# Side-chain replacements in a minibinder against a bacterial biotin/lipoyl-binding protein

The target was a bacterial biotin/lipoyl-binding protein.

Target sequence: MPGFIRKVLVVNGQTVKKGDRLAVLEAMKMEHALTAPFDGIVKQVFFKEGDRVGQDEIIVKLEAEAKKTT

Starting binder sequence: MSREEILRRFERLLDRLMREVSEDDIPREAFYFILDFARRYGVPEEVLEDFVEIFMRLLYRRYGDSYSEDDFRAYLYIVRYYYRNYYLSQ

A model of the two together, with the target as the first chain:
């Protein structure tokens, strides 16, 4: 079964918080949520549902709103 | 510890873990094991590919399961994402 992006949960310009789900990937018959590693704004979504993602490819590019909070 | 020694220890311990969990749970349990092991030994991110290759080989050996290049790449992507963003950032 090709393609392992099952869902894309965000759009360009969307504000996200650390831990928010960005996309759902399928690997080895398991779904894994890709979550935001920091608070930010979605700069660009590069892939859609059903797409394959190669090594080192970025699925969602985030721009941080704050450099550090703690 | 050399890279070869780390990989042999990884394989031995992962193989033992795989005997203890159901086949359906193995991808999730191996995922956590890979990340925890990688952090514990402070391995370079490039070694994660070797870990996932070993994991795929063990799956084939134990269950006859072969996974596509797409499955390998997806699993490795997710492992790298979490290692990079949650296990290395302190």
């Amino acid at each position: 079964m090709p393609g392992f992006i099952r869902k894309v949960l965000v759009v360009n310009g969307q504000t996200v918080k650390k831990g928010d789900r960005l996309a759902v990937l399928e690997a080895m018959k398991m779904e894994h949520a890709l979550t935001a590693p920091f608070d930010g704004i979605v700069k660009q979504v590069f892939f859609k549902e059903g797409d394959r993602v190669g090594q080192d490819e970025i699925i969602v590019k985030l721009e941080a709103e704050a450099k550090k909070t703690t | 510890m050399s890279r070869e020694e780390i990989l042999r220890r990884f394989e031995r311990l992962l193989d033992r873990l795989m005997r203890e969990v159901s086949e359906d749970d193995i991808p999730r349990e191996a995922f956590y094991f890979i990340l925890d092991f990688a952090r514990r030994y402070g391995v370079p991110e490039e070694v994660l590919e070797d870990f996932v290759e070993i994991f795929m080989r063990l799956l084939y050996r134990r269950y006859g399961d072969s996974y596509s290049e797409d499955d390998f790449r997806a699993y490795l992507y997710i492992v790298r994402y979490y290692y990079r963003n949650y296990y290395l950032s302190q």

All structures and binding outcomes here came from computed models of the complex, not from measurements.

## Y77→L and R80→Q

Binder Y77 lay against target L25, V53, E57 and I59 and hydrogen-bonded to the E57 backbone, while binder R80 touched Q55 and formed a salt bridge with D56. The mutant was predicted to bind worse than the starting design, which remained the running best. It could not be placed reliably. Losing either the tyrosine's hydroxyl-bearing ring or the positive charge may have been responsible.

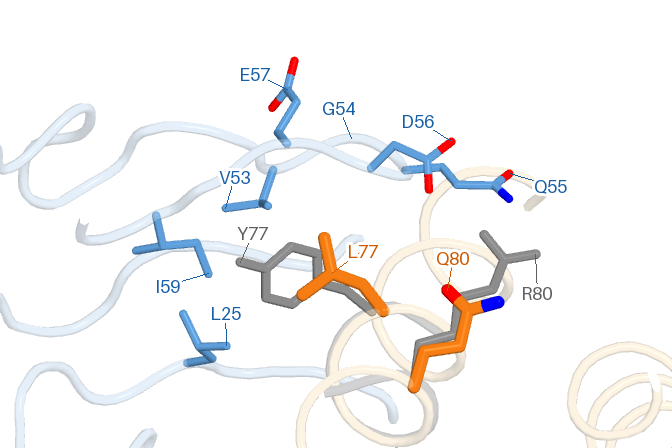
Y77→L and R80→Q near target L25, D56 and E57, with old side chains gray, new ones orange and target residues blue. Only one of the repeated predictions is pictured each time, with dashes for its possible hydrogen bonds; only those that persist from model to model count as bonds in the text.

## L76→Q and I78→F

Binder L76 had no consistent partner, whereas I78 rested on target L25 and H32. Predicted binding was worse, and the binding mode was uncertain. A rigid ring may have fitted poorly at 78, though the glutamine could also have mattered.

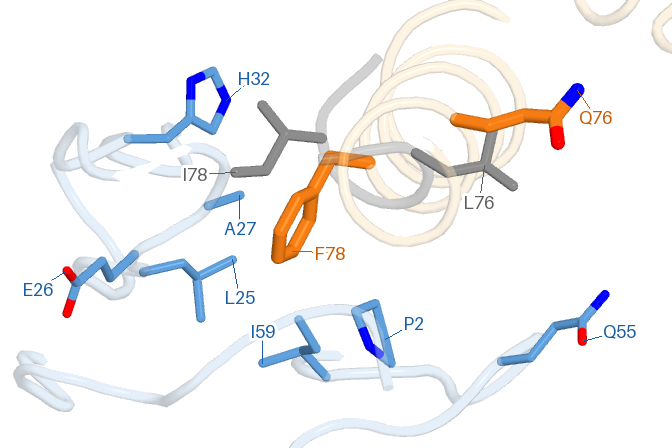
I78→F and L76→Q near target L25, H32 and Q55.

## D71→L and Y82→L

Binder D71 grazed target A27 and M28, and Y82 hydrogen-bonded to the A33 backbone. This mutant was predicted to bind worse, with no dependable placement. Leucine side chains cannot form hydrogen bonds, a possible cost at either position.

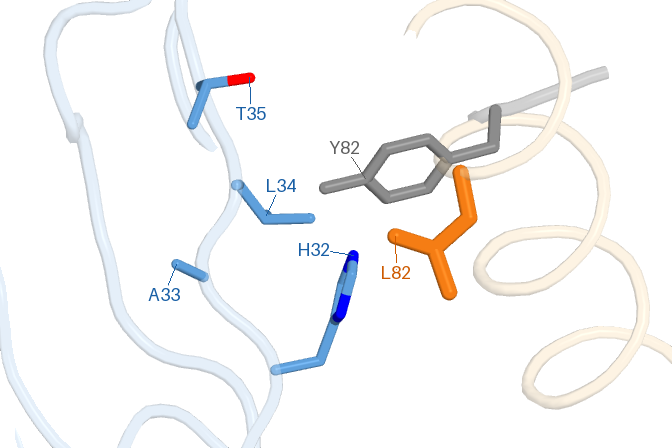
Y82→L beside target H32 and A33.

## Y75→W

Binder Y75 sat against target A27 and M28. The replacement alone worsened predicted binding and left the complex poorly defined. The larger ring system was probably too bulky here.

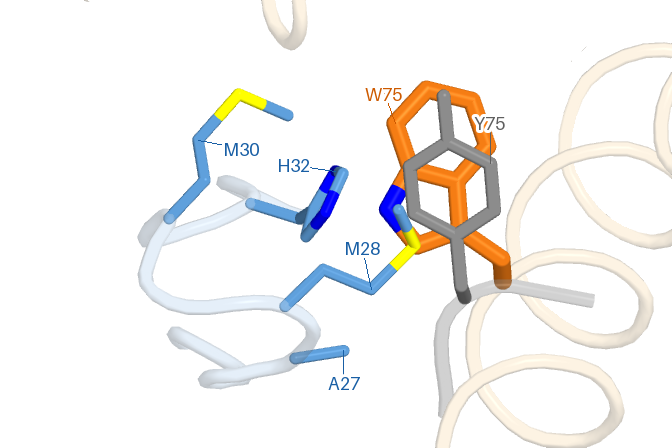
Y75→W beside target A27, M28 and M30.

## Y67→L and R80→G

Binder Y67, in a loop, touched target M28, and R80 paired with D56. The mutant was predicted to bind worse, and its position was unclear. Glycine removes the charge and tends to destabilize helices, but the loop replacement may have shared the blame.

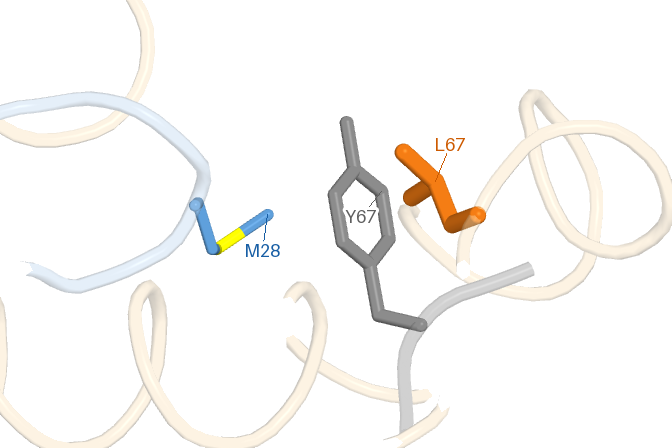
Y67→L near target M28, overlaid on the earlier design's pose.

## E49→D, A74→E and Y75→D

Binder E49 made no lasting contact, A74 touched target F4, and Y75 met A27 and M28. Binding was predicted to be worse, without a trustworthy arrangement. Putting acidic groups against this largely nonpolar patch was plausibly costly.

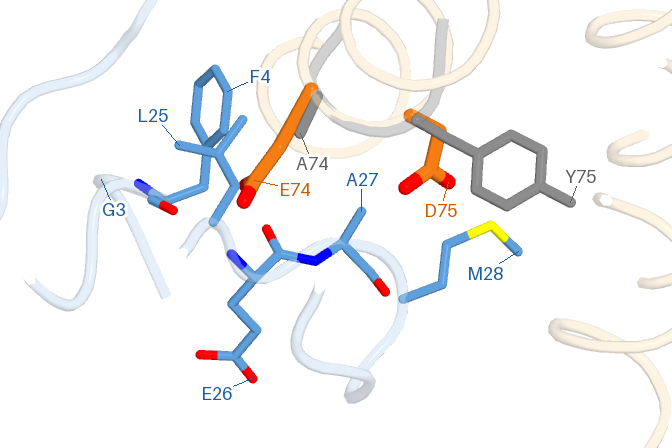
A74→E and Y75→D near target F4, A27 and M28, overlaid on the earlier design's pose.

## E49→K, F72→Y and Y75→F

Neither binder E49 nor F72 engaged the target steadily, while Y75 lay on target A27 and M28. The mutant was predicted to bind better and became the running best. F75 stayed on M28, and K49 and Y72 still lacked regular partners. Dropping a hydroxyl beside methionine may have helped, though the contacts did not single out a cause.

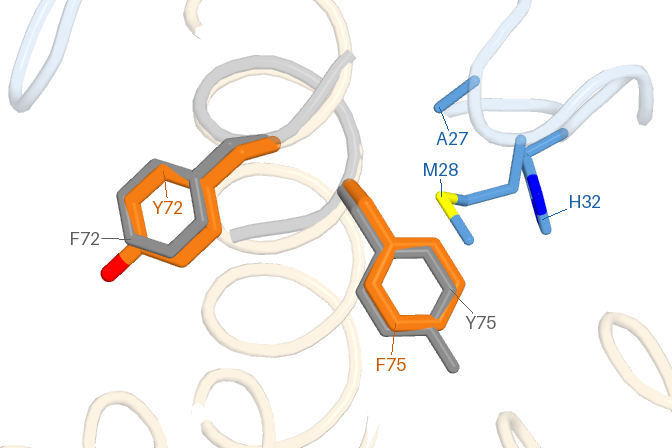
Y75→F and F72→Y with target A27, M28 and H32.

## A74→H and N85→H

In the running best, binder A74 touched target G3, and N85 touched P37. Predicted binding was far worse, and no credible placement emerged. Histidine may have been too large for the space alanine filled, although its effect at 85 was not separated.

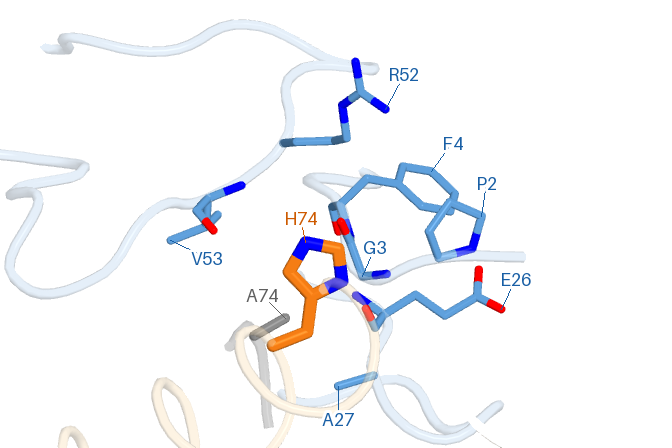
A74→H near target G3, F4 and A27, overlaid on the earlier design's pose.

## P27→L and Y67→K

Binder P27 contacted target M30, and Y67 contacted M28. This mutant was predicted to bind far worse, leaving its orientation unresolved. Removing proline could have altered the local backbone, or lysine's charge could have suited the methionine poorly.

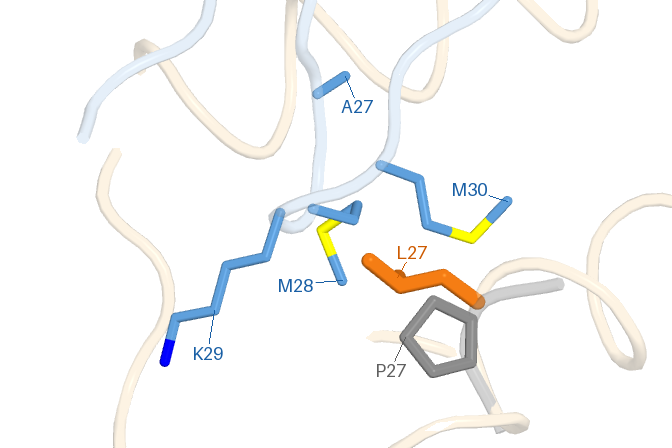
P27→L near target M28 and M30, overlaid on the earlier design's pose.

## Y81→W

Binder Y81 leaned on target L34 and hydrogen-bonded to the T35 backbone. Tryptophan was predicted to bind worse, with an uncertain fit. It probably could not reproduce the reach of tyrosine's hydroxyl while packing in the same space.

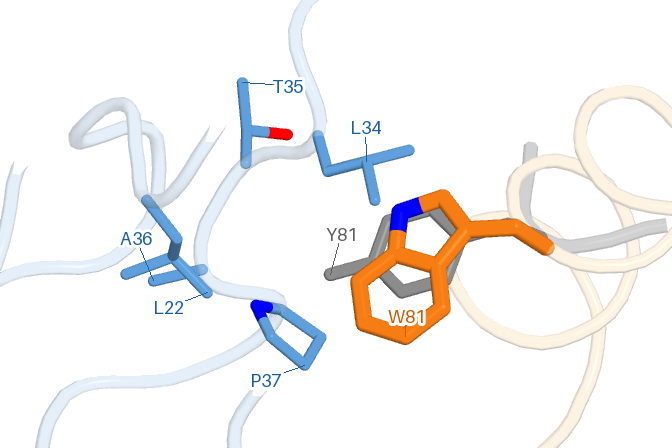
Y81→W beside target L34 and T35.

## R73→D and Y82→E

Binder R73 only brushed target V53, and Y82 bonded to the A33 backbone. The mutant was predicted to bind far better and took over as the running best.

D73 lay against target G54 and Q55 and hydrogen-bonded to Q55, while E82 touched and hydrogen-bonded to H32. Binder F31 and F75 also reached target M30, and L76 reached Q55. Both carboxylates apparently found suitable polar partners, and removing arginine near target R52 may have eased repulsion.

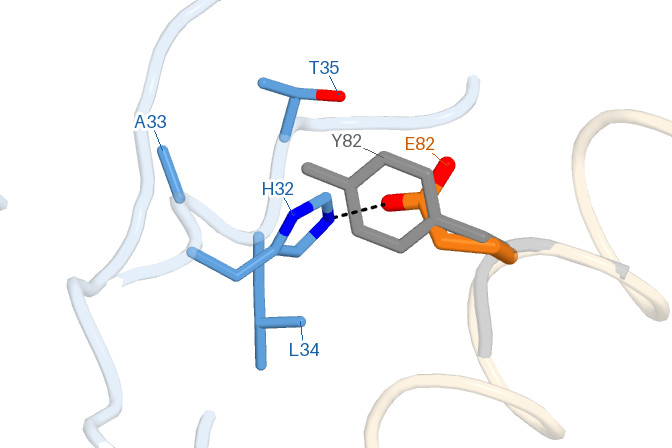
Y82→E beside target H32 and A33.

## S68→A and Y86→W

Binder S68 skimmed target P2. Y86 hydrogen-bonded to target T35 and A36 and touched P37. Predicted binding was about the same, so the running best stayed. Neither new residue held a contact, suggesting that the bonds from Y86 were dispensable.

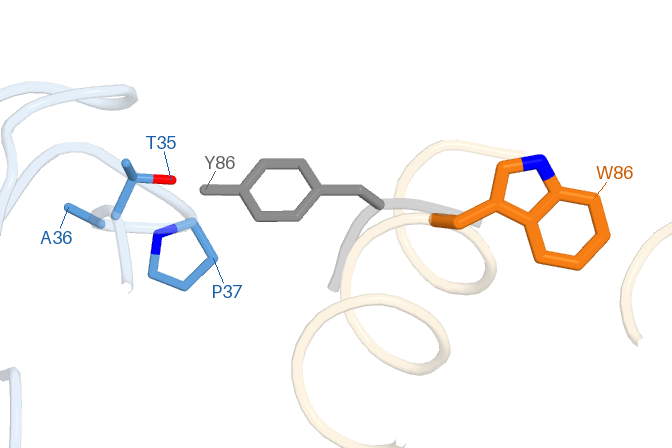
Y86→W near target T35, A36 and P37.

## Y67→P and R80→K

Binder Y67 rested on target M28, and R80 was salt-bridged to D56. With better predicted binding, this mutant became the running best.

P67 kept the M28 contact, and K80 kept the salt bridge while hydrogen-bonding to Q55. Binder L88 reached target P37, although Y77 left L34 and Y86 lost its bonds to T35. Proline may have stiffened the loop, and lysine preserved the charge that glutamine and glycine had removed.

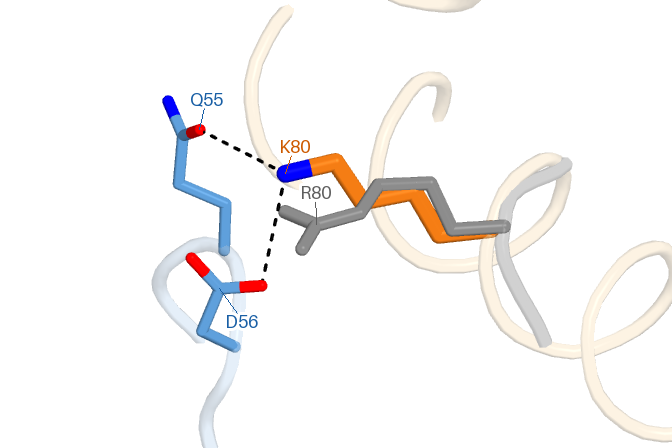
R80→K beside target Q55 and D56.

## N85→L

Binder N85 lay against target P37. The mutant was predicted to bind better and was carried forward as the running best. L85 touched the same proline, so the gain probably came from a better match between nonpolar surfaces, perhaps aided by leucine's preference for helices.

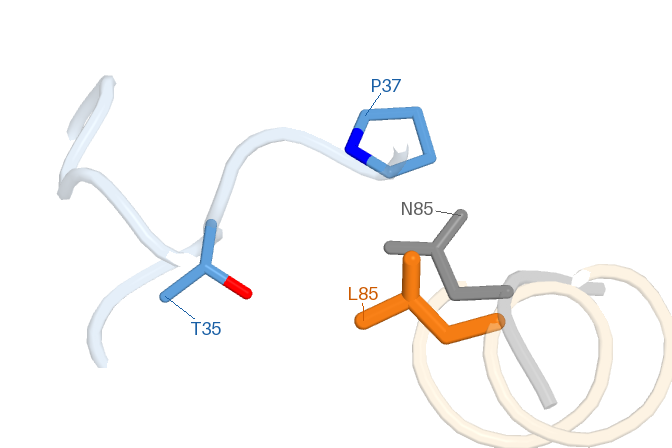
N85→L beside target T35 and P37.

## A74→V and L85→Y

Binder A74 touched target G3 and A27, and L85 covered P37. Predicted binding was worse, so both replacements were dropped.

V74 additionally reached target L25, and Y85 spread over T35, A36 and P37, bonding to the A36 backbone. Binder D70, D71 and Y77 gained contacts too, but F75 left target A27. The extra bulk may have shifted the helix unfavorably: added contacts need not mean a better fit.

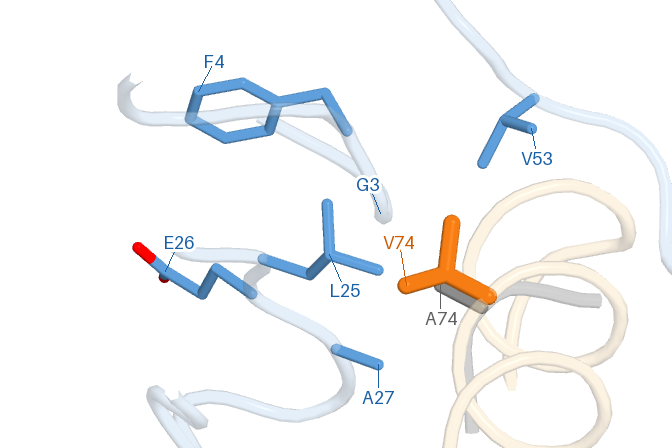
A74→V among target G3, L25 and A27.

## E82→K and S89→R

Binder E82 was hydrogen-bonded to target H32, and S89 lay at the fringe near K18. The mutant was predicted to bind far worse and was discarded.

K82 bonded to the target's A33 backbone instead, while R89 stayed marginal. Binder R28 lost its bond to the E31 backbone, and P27 met M30 as F31 left it. Giving up the glutamate–histidine pairing was the likeliest cause.

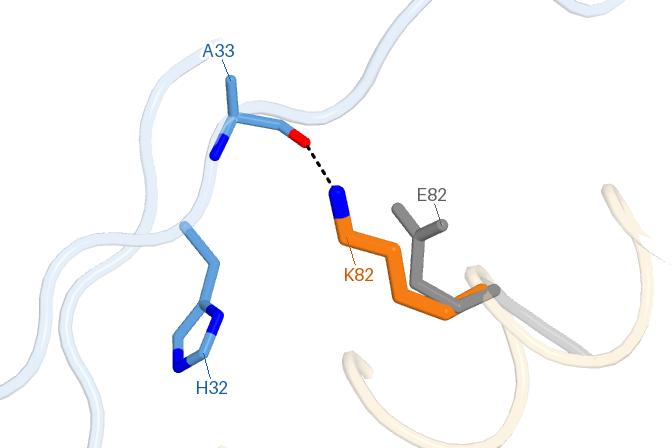
E82→K beside target H32 and A33.

## P67→A, Y72→R and E82→R

Binder P67 touched target M28, Y72 grazed Q55, and E82 engaged H32. These replacements made predicted binding far worse, leaving the running best unchanged.

A67 scarcely reached M28, and neither arginine found a stable partner. Binder R28 lost its bond to target E31, and F75 left A27. The result again suggested that 82 disfavors positive charge, though losing proline may have contributed.

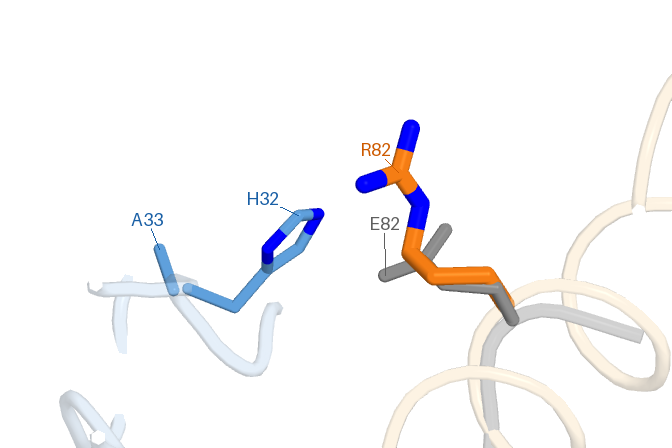
E82→R near target H32 and A33.

## R28→Q, F31→H and L85→T

Binder R28 touched target M30 and bonded to the E31 backbone, F31 covered M30 and H32, and L85 met P37. Predicted to bind far worse, this mutant was set aside.

Q28 retained only M30, H31 only H32, and T85 stayed on P37. Binder F75 lost target M30 and E82 lost H32, despite new contacts from P27 and Y77. The replacements probably loosened the cluster around target M30 and H32.

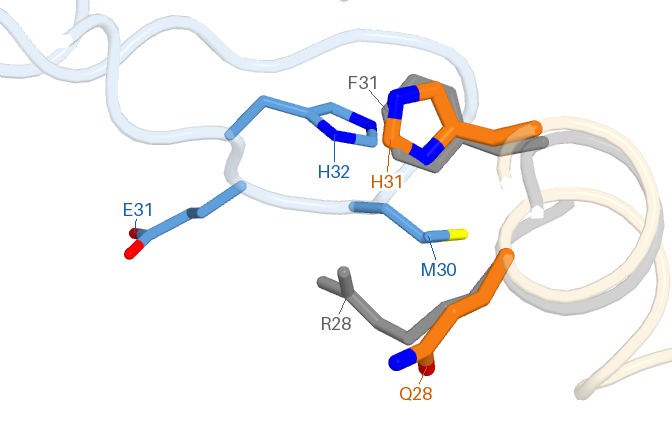
R28→Q and F31→H beside target M30, E31 and H32.

## K49→S, Y72→F and I78→M

Binder K49 had no regular partner, Y72 brushed target Q55, and I78 sat on L25 and H32. The mutant was predicted to bind better and became the running best.

M78 extended to target E26 and A27 as well, while S49 and the restored F72 made no persistent contact. Binder D73 gained packing on target F4, a salt bridge with R52 and a backbone hydrogen bond to Q55. Binder D70 stopped packing against R52, as did Y77 against E57. Flexible methionine may have followed the surface better than isoleucine or phenylalanine, though it was not tested alone.

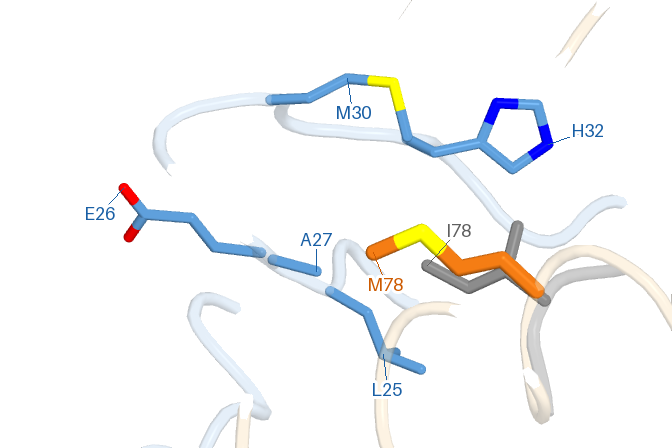
I78→M among target L25, E26, A27 and H32.

## The resulting design and what the target wants

The overall best design carried E49→S, Y67→P, R73→D, Y75→F, I78→M, R80→K, Y82→E and N85→L. It was predicted to bind far better than the start, with a confidently modelled interface.

Final binder sequence: MSREEILRRFERLLDRLMREVSEDDIPREAFYFILDFARRYGVPEEVLSDFVEIFMRLLYRRYGDSPSEDDFDAFLYMVKYEYRLYYLSQ

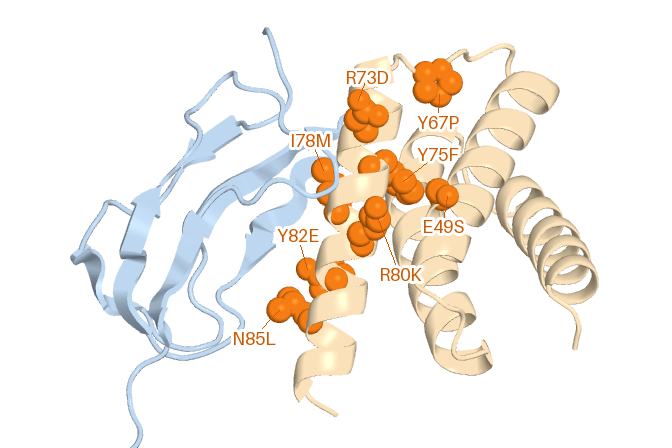
The final complex, with the target pale blue, the binder pale orange and side chains that differ from the start as orange spheres.

The predictions favored an interface carried mainly by the binder's fourth helix. Its nonpolar center had small A74 against target F4 and A27, F75 against M28 and M30, and flexible M78 over L25 and H32. Binder F31, F55, M56 and P67 helped surround the target's methionines, and L85 suited target P37. Tyrosines at 77 and 81 combined packing with hydrogen bonds to the target backbone, at E57 and T35 respectively.

Around this center, the models favored matched polar groups: acidic D70 and D73 by target R52, E82 at H32, basic K80 and R84 at D56, and R28 at the E31 backbone.

The predictions argued against tryptophan at binder 75 or 81, larger residues at 74, loss of the positive charge at 80, and basic residues at 82. Only the tryptophan replacements and N85→L were tested singly, so the other preferences remained inferences from combined changes.